Side-chain replacements in a minibinder against a bacterial response regulator

The target is a two-component system response regulator from Bacteroidota, possibly just one domain of the protein, and the binder is a 72-residue minibinder.

Target sequence: MNMRLNNEICVLYVDDEPQNLTAFKANFRKIFTVITANNATEALSIINSDQVDVVITDHMMPDISGVDLLEKLKESHPYIGRILITGCNDINIVIEAINRCEVFRFLTKPWVKDDLTETIQASYQENLEKQNESLVATKLVETNQQLEFMLRQKLIS

Starting binder sequence: HPAISYERIEAIFNRRAALARASGGHPKSDLADEVIAEIEAAEQRELTEEEELEIAQILVELMRALRRAERQ

Predicted complex (target, then binder):
């Protein structure tokens, strides 16, 4: 599978504060393809209709939490990078992100632009590698099944 | 100055991950909790929020590495 250029990497940022959405887009829209969502329902709609490579979400949201959103995405879209940003220092939230969501990373606010840029790129790369490993494994199984079928169809001679 | 080194956290994580594997399962949702609790017990004090978050960052990396190794 081919790695995308930075400006083709699609990042979805989810936060219930409009000012945070605006700030994220202003900082990253010239580096990545940026989509924003104000809540988890909007985020899921975008993920189902667009090709999103990395999701970054705040934890505190009114409909469902960032941890709950990322857990849903782990199940439904396992090759999307999952990053949590939190303003709280509650270690239990972080442990939940580790255990339930298998997050690539968590960050505390305020985030640093260069660090988040590198985190997004690394998350995309790791999931692309994971997806490529899975595709190769599937192709080997299919090829083996085709060879086994062909051998059974041929005469034992 | 971090009181708890990366190497110490990694050693505890690897040992507990191996114990979880030996008990017939892959690492479970409690592994991060277990590592943090073991460190607190060894230090005989409550860890600060900053220490807990630093350990958690390292645990995220170790869990990713463990999952990568299990795929291969």
């Amino acid at each position: 599978m081919n790695m995308r250029l930075n400006n083709e990497i699609c990042v979805l940022y989810v936060d219930d504060e409009p000012q945070n959405l605006t700030a994220f887009k202003a900082n990253f829209r010239k580096i990545f393809t940026v989509i924003t969502a104000n809540n988890a329902t909007e985020a899921l709609s975008i993920i189902n209709s667009d090709q999103v490579d990395v999701v970054i979400t705040d934890h505190m949201m009114p409909d469902i939490s960032g941890v709950d959103l990322l857990e849903k995405l782990k199940e439904s879209h396992p090759y999307i990078g999952r990053i949590l940003i939190t303003g709280c220092n509650d270690i239990n939230i972080v442990i939940e992100a580790i255990n339930r969501c298998e997050v690539f990373r968590f960050l505390t606010k305020p985030w640093v632009k260069d660090d988040l840029t590198e985190t997004i790129q690394a998350s995309y790369q790791e999931n692309l590698e994971k997806q490529n490993e899975s595709l190769v494994a599937t192709k080997l199984v299919e090829t083996n099944q085709q060879l086994e079928f062909m051998l059974r169809q041929k005469l034992i001679s | 100055h971090p009181a708890i080194s990366y190497e110490r956290i990694e050693a505890i994580f690897n040992r507990r991950a191996a114990l979880a594997r030996a008990s017939g399962g892959h690492p479970k949702s409690d592994l991060a909790d277990e590592v943090i609790a073991e460190i607190e017990a060894a230090e005989q004090r409550e860890l600060t929020e900053e220490e807990e978050l630093e350990i958690a960052q390292i645990l995220v990396e170790l869990m990713r590495a463990l999952r990568r190794a299990e795929r291969q």

The site on the target includes a hydrophobic patch formed by helical Ile91, Val94, Ile95 and Ile98 together with Phe104 and strand residue Phe106. Around it lie polar Asn89 and Asn99 and charged Glu102, Glu126, Lys130 and Glu133. The starting binder faces this surface mainly with its third helix, helped by its second helix and the loop before that.

All structures and binding outcomes here are computed, and none has been measured. Each step modifies the current lead, the best design so far, and is compared with it.

The first step is A56L, and this variant is predicted to bind about as tightly as the starting design. In the binder's third helix, Ala56 reaches only the target's Phe106, whereas leucine also touches Ile91, Val94, Ile95 and Ile98. The added hydrophobic contact brings no clear gain by itself, and the replacement is not kept.

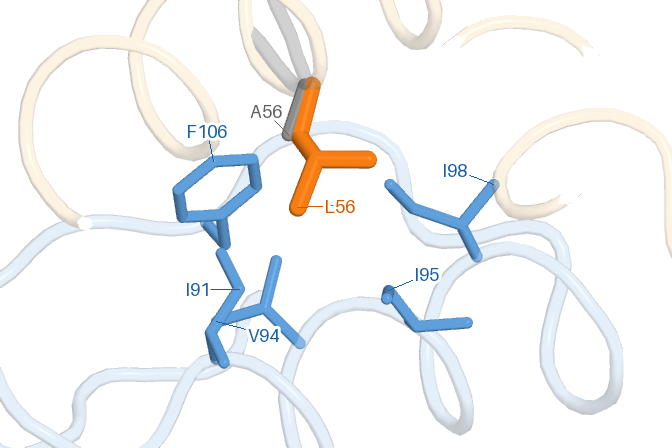
A56L beside target Ile91, Val94, Ile95, Ile98 and Phe106, with the old side chain gray, the new one orange and target residues blue. In every panel, a dashed line is a polar contact in that particular model; some don't hold up in repeat predictions, and the text doesn't count them.

L59I/R68Y seems to leave predicted affinity intact. Binder Ile59 rests against the target's Ile98, which Leu59 only grazes, while uncharged Tyr68 gives up the arginine's salt bridge to target Glu126. The effects may cancel, or both may be small. The starting design remains the current lead.

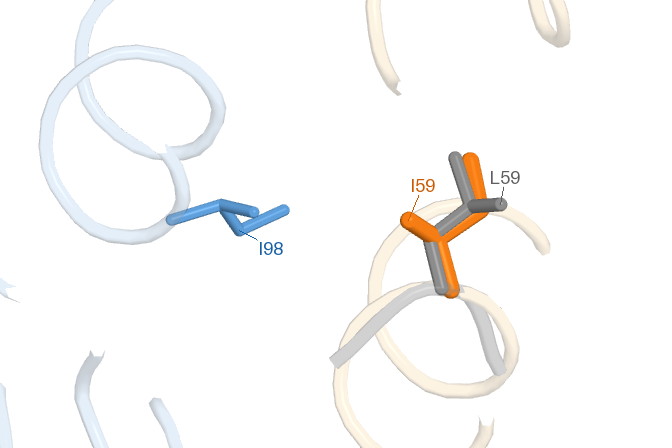
L59I next to the target's Ile98.

Carrying L53D, the binder is probably far weaker in the prediction. Leu53, in the third helix, lies against the target's Phe106, and with aspartate there the model finds no reliable binding arrangement. Burying a carboxylate beside an aromatic ring costs it its surrounding water, which likely explains the loss. Leucine stays.

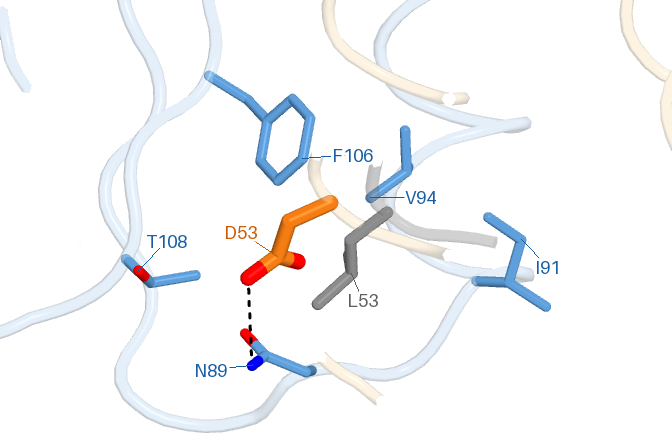
L53D among target Asn89, Ile91, Val94, Phe106 and Thr108.

The I36L/A56L variant is predicted to bind more tightly than the current lead. Binder Leu56 again spreads across the target's hydrophobic patch. In the second helix, Ile36 presses on target Ile95, whereas Leu36 only brushes Ile91 and Ile95. Since A56L alone makes little difference, I36L appears to matter, perhaps by making room for Leu56, though it is never tried alone. Both are carried forward.

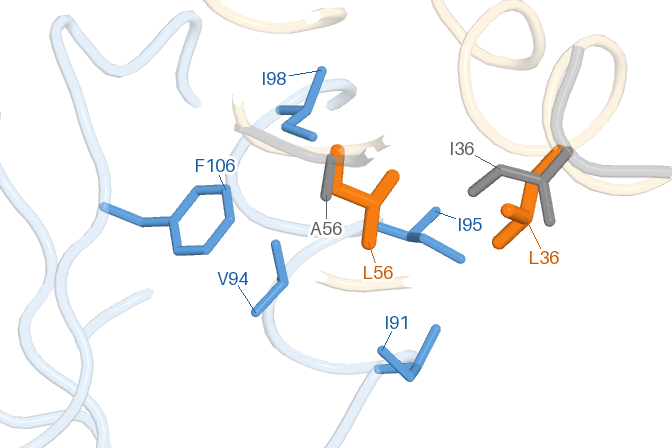
I36L/A56L facing target Ile91, Val94, Ile95, Ile98 and Phe106.

A32F seems to diminish computed affinity sharply. Ala32, in the binder's second helix, sits against the target's Ile98. Phenylalanine adds contact with Ile95, but the salt bridge from binder Arg67 to target Glu102 disappears. The ring may be too bulky for this spot and shift the binder, so it is dropped.

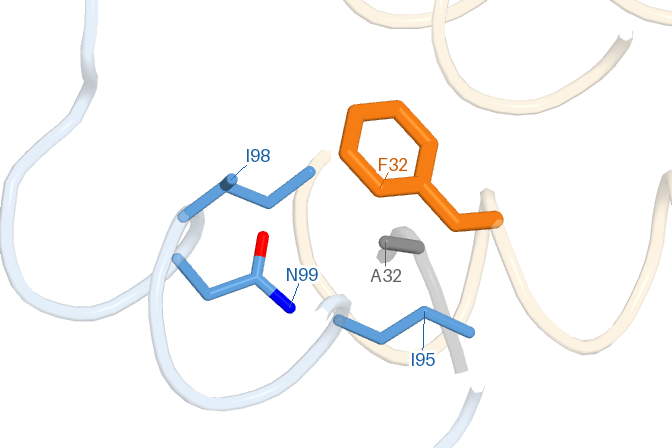
A32F near target Ile95, Ile98 and Asn99.

With L56T/R71H, the binder is expected to be much weaker than the current lead, and it has no dependable modelled pose. Short, polar threonine replaces the leucine covering the target's hydrophobic patch. Histidine replaces an arginine that lies along target Lys130 and pairs with Glu133. Either loss could be responsible, and neither replacement is kept.

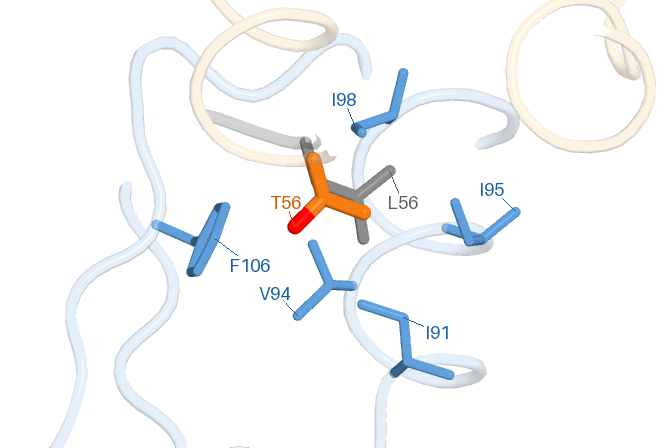
L56T with target Ile91, Val94, Ile95, Ile98 and Phe106.

The E52K variant is predicted to bind more tightly. Both glutamate and lysine at this third-helix position lean on the target's Ile91, so the contacts do not explain the gain. Reversing the charge may ease repulsion in a glutamate-rich stretch of the binder. Lys52 joins the current lead.

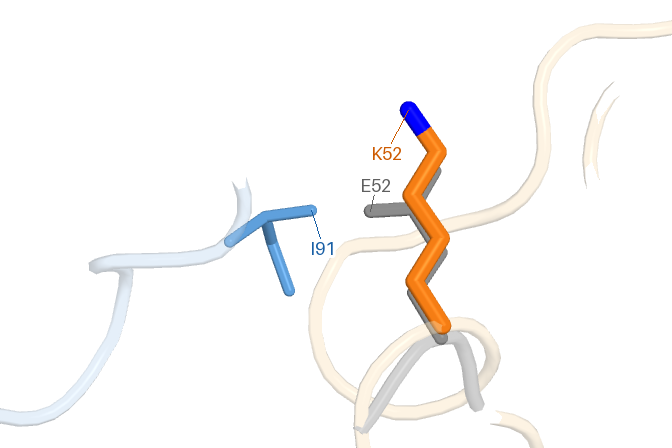
E52K beside the target's Ile91.

A32K/E49R/R64N/R71K seems to cut predicted affinity severely, leaving the binder's placement uncertain. In the current lead, Ala32 sits close to target Ile98 and Asn99, Glu49 touches Asn89 and Ile91, and Arg64 and Arg71 pair with Glu126 and Glu133, respectively. A long, charged lysine at position 32 is one suspect, given the phenylalanine result, but the effects cannot be separated. All four are discarded.

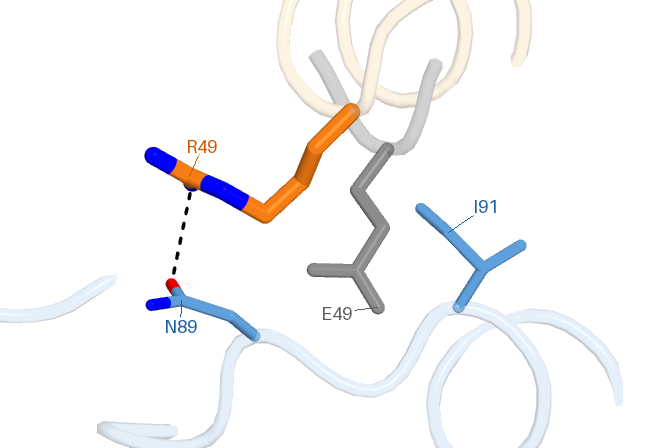
E49R near target Asn89 and Ile91.

Carrying D30I/L36F/L56I/R64W, the binder is probably a far weaker one, as modelled. Contacts do form: binder Ile30 reaches target Ile98, Phe36 meets Ile91 and Ile95, and Trp64 lies against Val103, Phe104 and Glu126. However, Ile56 misses Val94 and Ile98, position 64 loses its salt bridge, and binder Gln57 no longer hydrogen bonds to the Phe106 backbone. Bulk at the edges may disturb the central fit. The set is rejected.

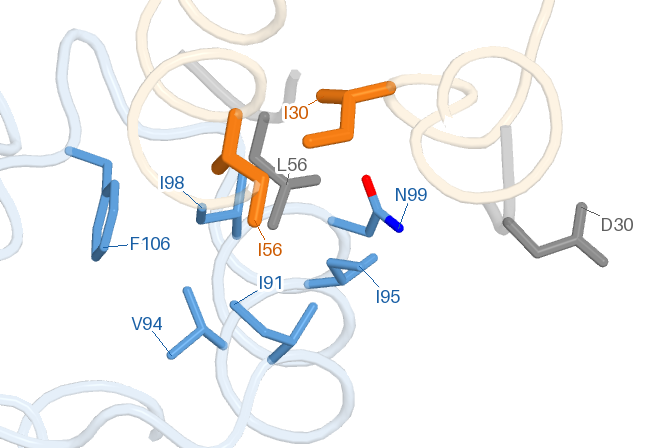
D30I and L56I with target Ile91, Val94, Ile95, Ile98, Asn99 and Phe106.

The R68K variant is predicted to bind about as tightly as the current lead. Lysine keeps the positive charge but trades the salt bridge with target Glu126 for a glancing contact with Glu129. Elsewhere, binder Leu53 reaches Cys88 and Thr108, and Arg64 bonds to the Phe104 backbone. As with tyrosine earlier, this salt bridge looks dispensable, though Arg68 is retained.

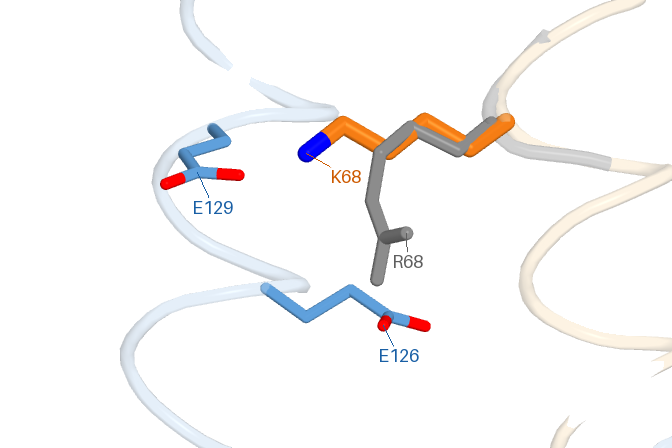
R68K beside target Glu126 and Glu129.

E49T/L56M seems to leave modelled affinity unchanged. Binder Thr49 only skims target Cys88 and Asn89, where glutamate lies against Asn89 and Ile91. Met56 keeps Val94, Ile98 and Phe106 while letting go of Ile91 and Ile95, and binder Leu53 picks up Thr108. A flexible hydrophobic chain appears acceptable at position 56, but the current lead stands.

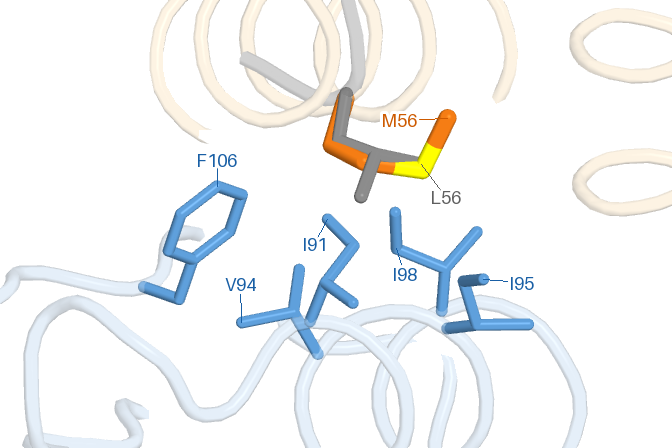
L56M facing target Ile91, Val94, Ile95, Ile98 and Phe106.

With L31S, the binder is probably stronger, according to the prediction. Either residue at this loop position makes only faint contact with the target's Asn99. The changes lie elsewhere: binder Ala32 settles onto Ile98, and Arg64 gains a hydrogen bond to the Phe104 backbone. A small polar residue may let the loop and second helix sit better. Ser31 is carried forward.

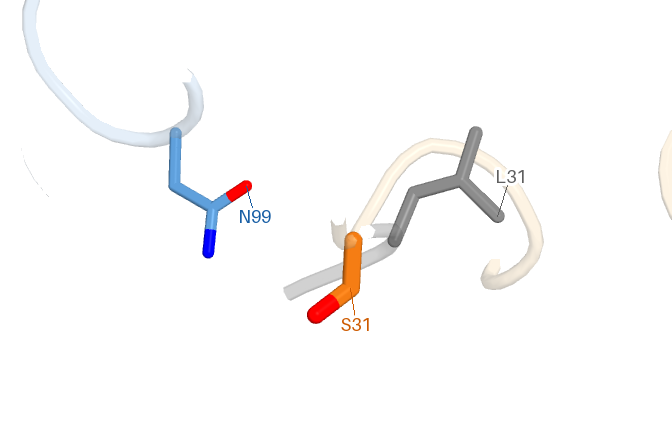
L31S next to the target's Asn99.

The R67M/R71N variant is predicted to bind less tightly than the current lead. Binder Met67 loses the arginine's salt bridge and packing with target Glu102, and the shorter Asn71 hardly reaches Lys130. Binder Arg68 also switches its salt bridge from Glu126 to Glu129. Removing positive charge opposite this acidic edge is a plausible cause, and both arginines stay.

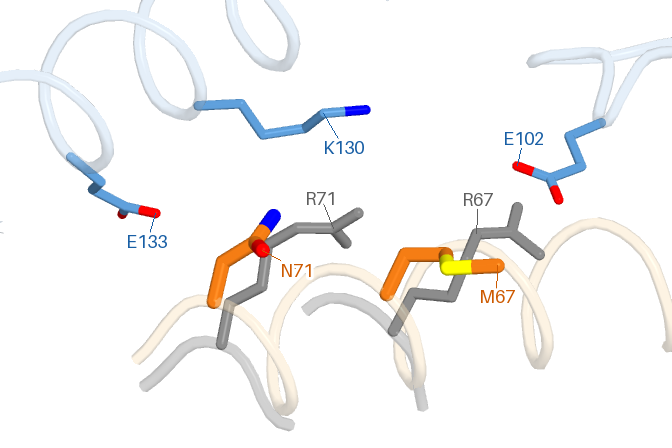
R67M/R71N with target Glu102, Lys130 and Glu133.

D33E/L56F seems to lower predicted affinity. In the binder's second helix, Asp33 touches target Ile95 and hydrogen bonds to Asn99, and the longer glutamate keeps only the Ile95 contact. Phe56 meets the same target residues as leucine. The missing bond or a crowded ring could account for the decline, and neither replacement is adopted.

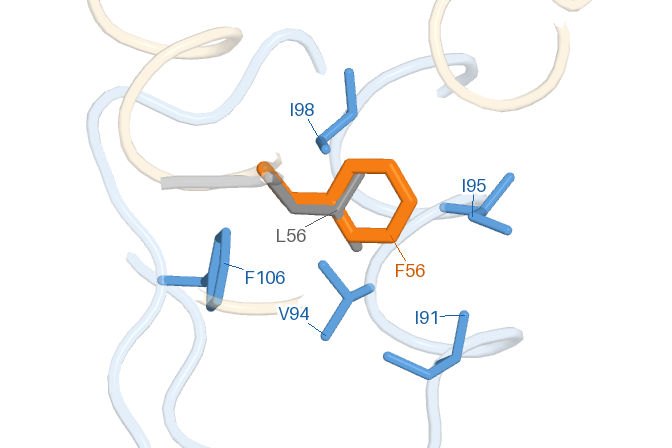
L56F among target Ile91, Val94, Ile95, Ile98 and Phe106.

Carrying M63L, the binder is probably no different from the current lead in computed affinity. Leucine at this third-helix position has less hold on the target's Ile98 than the longer methionine. Binder Leu36 gains contact with Ile95, while Leu53 slips off Phe106. These shifts apparently balance, and Met63 remains for the next step.

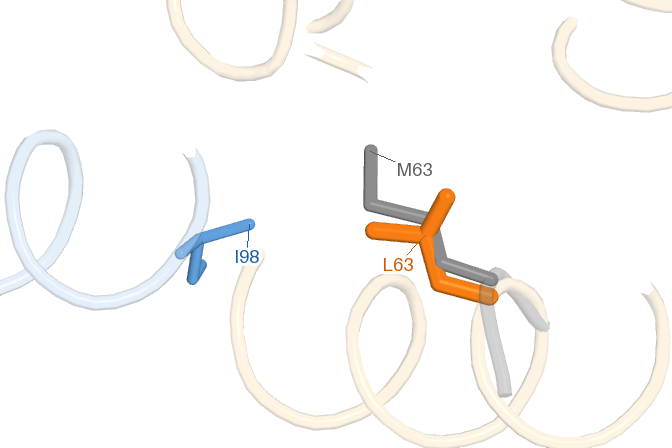
M63L beside the target's Ile98.

The A32F/L53T/L56I/R64L variant is predicted to bind far less tightly, with no trustworthy arrangement on the target. It repeats the unfavorable Phe32 and replaces both binder leucines on the hydrophobic patch with residues that branch close to the backbone. Leu64 also cannot reproduce the arginine's salt bridge to target Glu126. Blame cannot be divided among them, and none is kept.

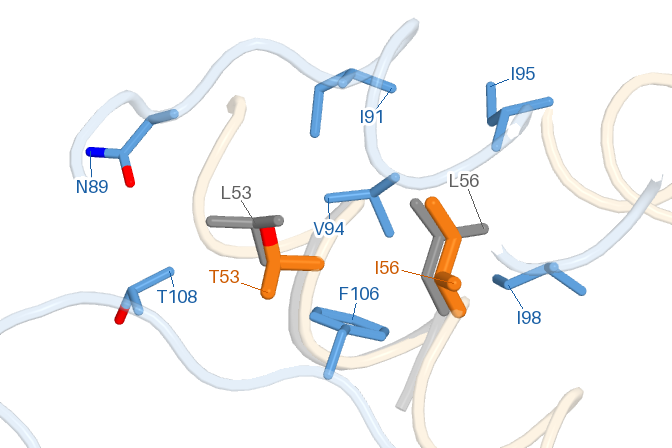
L53T and L56I, laid onto the earlier design's pose, with target Asn89, Ile91, Val94, Ile95, Ile98, Phe106 and Thr108.

A20I/K28G/M63L/R64N seems to enhance predicted affinity. Binder positions 20, in the first helix, and 28, in the loop, make no lasting target contact before or after, and Leu63 only brushes Ile98. Asn64 preserves the hydrogen bond to the target's Phe104 backbone but gives up packing on that residue and the salt bridge to Glu126, which binder Arg71 now engages. M63L alone is neutral, and the gain cannot be assigned to any one replacement. All four enter the current lead.

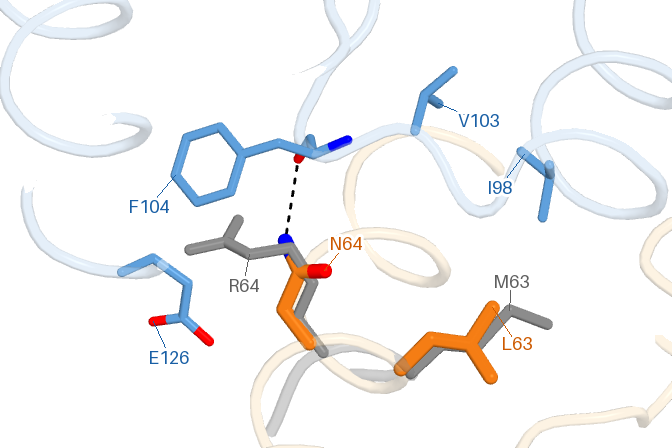
M63L and R64N with target Ile98, Val103, Phe104 and Glu126.

With S31I/A32P/E50A/Q57R, the binder is expected to be far weaker. Binder position 31 still just grazes target Asn99, and position 50 stays clear of the target. Pro32, which has no backbone NH, loses alanine's hydrogen bond to Asn99 and its contact with Ile98, and neighboring Asp33 lets go of Ile95 and Asn99. Arg57 still touches Phe106 but lacks glutamine's bond to its backbone. Losing these anchors probably outweighs new contacts with target Val94 and Glu133, and the set is discarded.

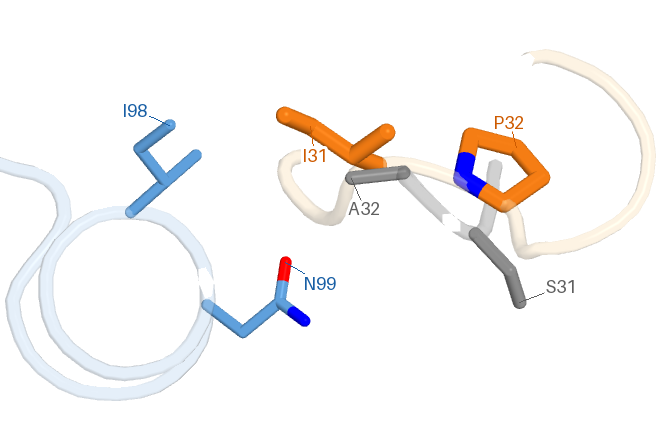
S31I and A32P near target Ile98 and Asn99, with the old binder laid onto the new pose.

The best design overall carries A20I/K28G/L31S/I36L/E52K/A56L/M63L/R64N. It is predicted to bind far more tightly than the starting design, and its interface is modelled with confidence.

Final binder sequence: HPAISYERIEAIFNRRAALIRASGGHPGSDSADEVLAEIEAAEQRELTEEEKLEILQILVELLNALRRAERQ

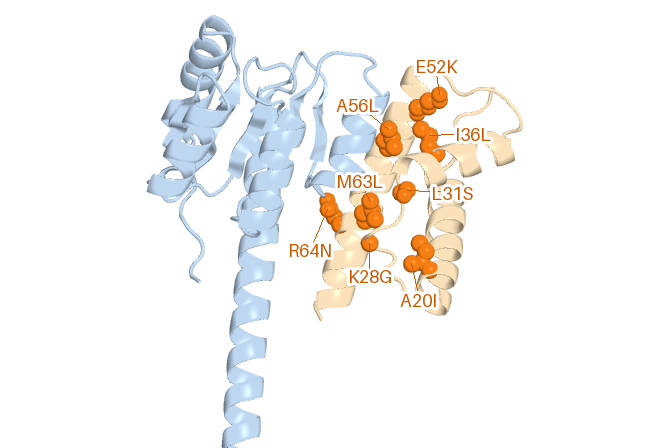
The whole final complex, with the target pale blue, the binder pale orange and side chains that differ from the start as orange spheres.

Against this target, the predictions favor an aliphatic center, with binder Leu53, Leu56 and Val60 covering the patch from Ile91 to Ile98 and Phe106. Leucine at 56 pays off in combination with Leu36, and methionine appears tolerable there. Variants with threonine, isoleucine or phenylalanine at 56 fare worse, although each carries other replacements. Aspartate at 53 is clearly disfavored.

Around that center, the predictions favor small residues at binder positions 31 and 32, with Ala32 and Asp33 hydrogen bonding to the target's Asn99, and lysine over glutamate at 52. Gln57 and Asn64 supply polar side chains that bond to the target backbone at Phe106 and Phe104. Arg67 and Arg71 suit the acidic edge of Glu102, Glu126 and Glu133, while position 68 is more forgiving. The models argue against bulk at 32, against removing Arg67 and Arg71 together, and against assuming that more contact means tighter binding.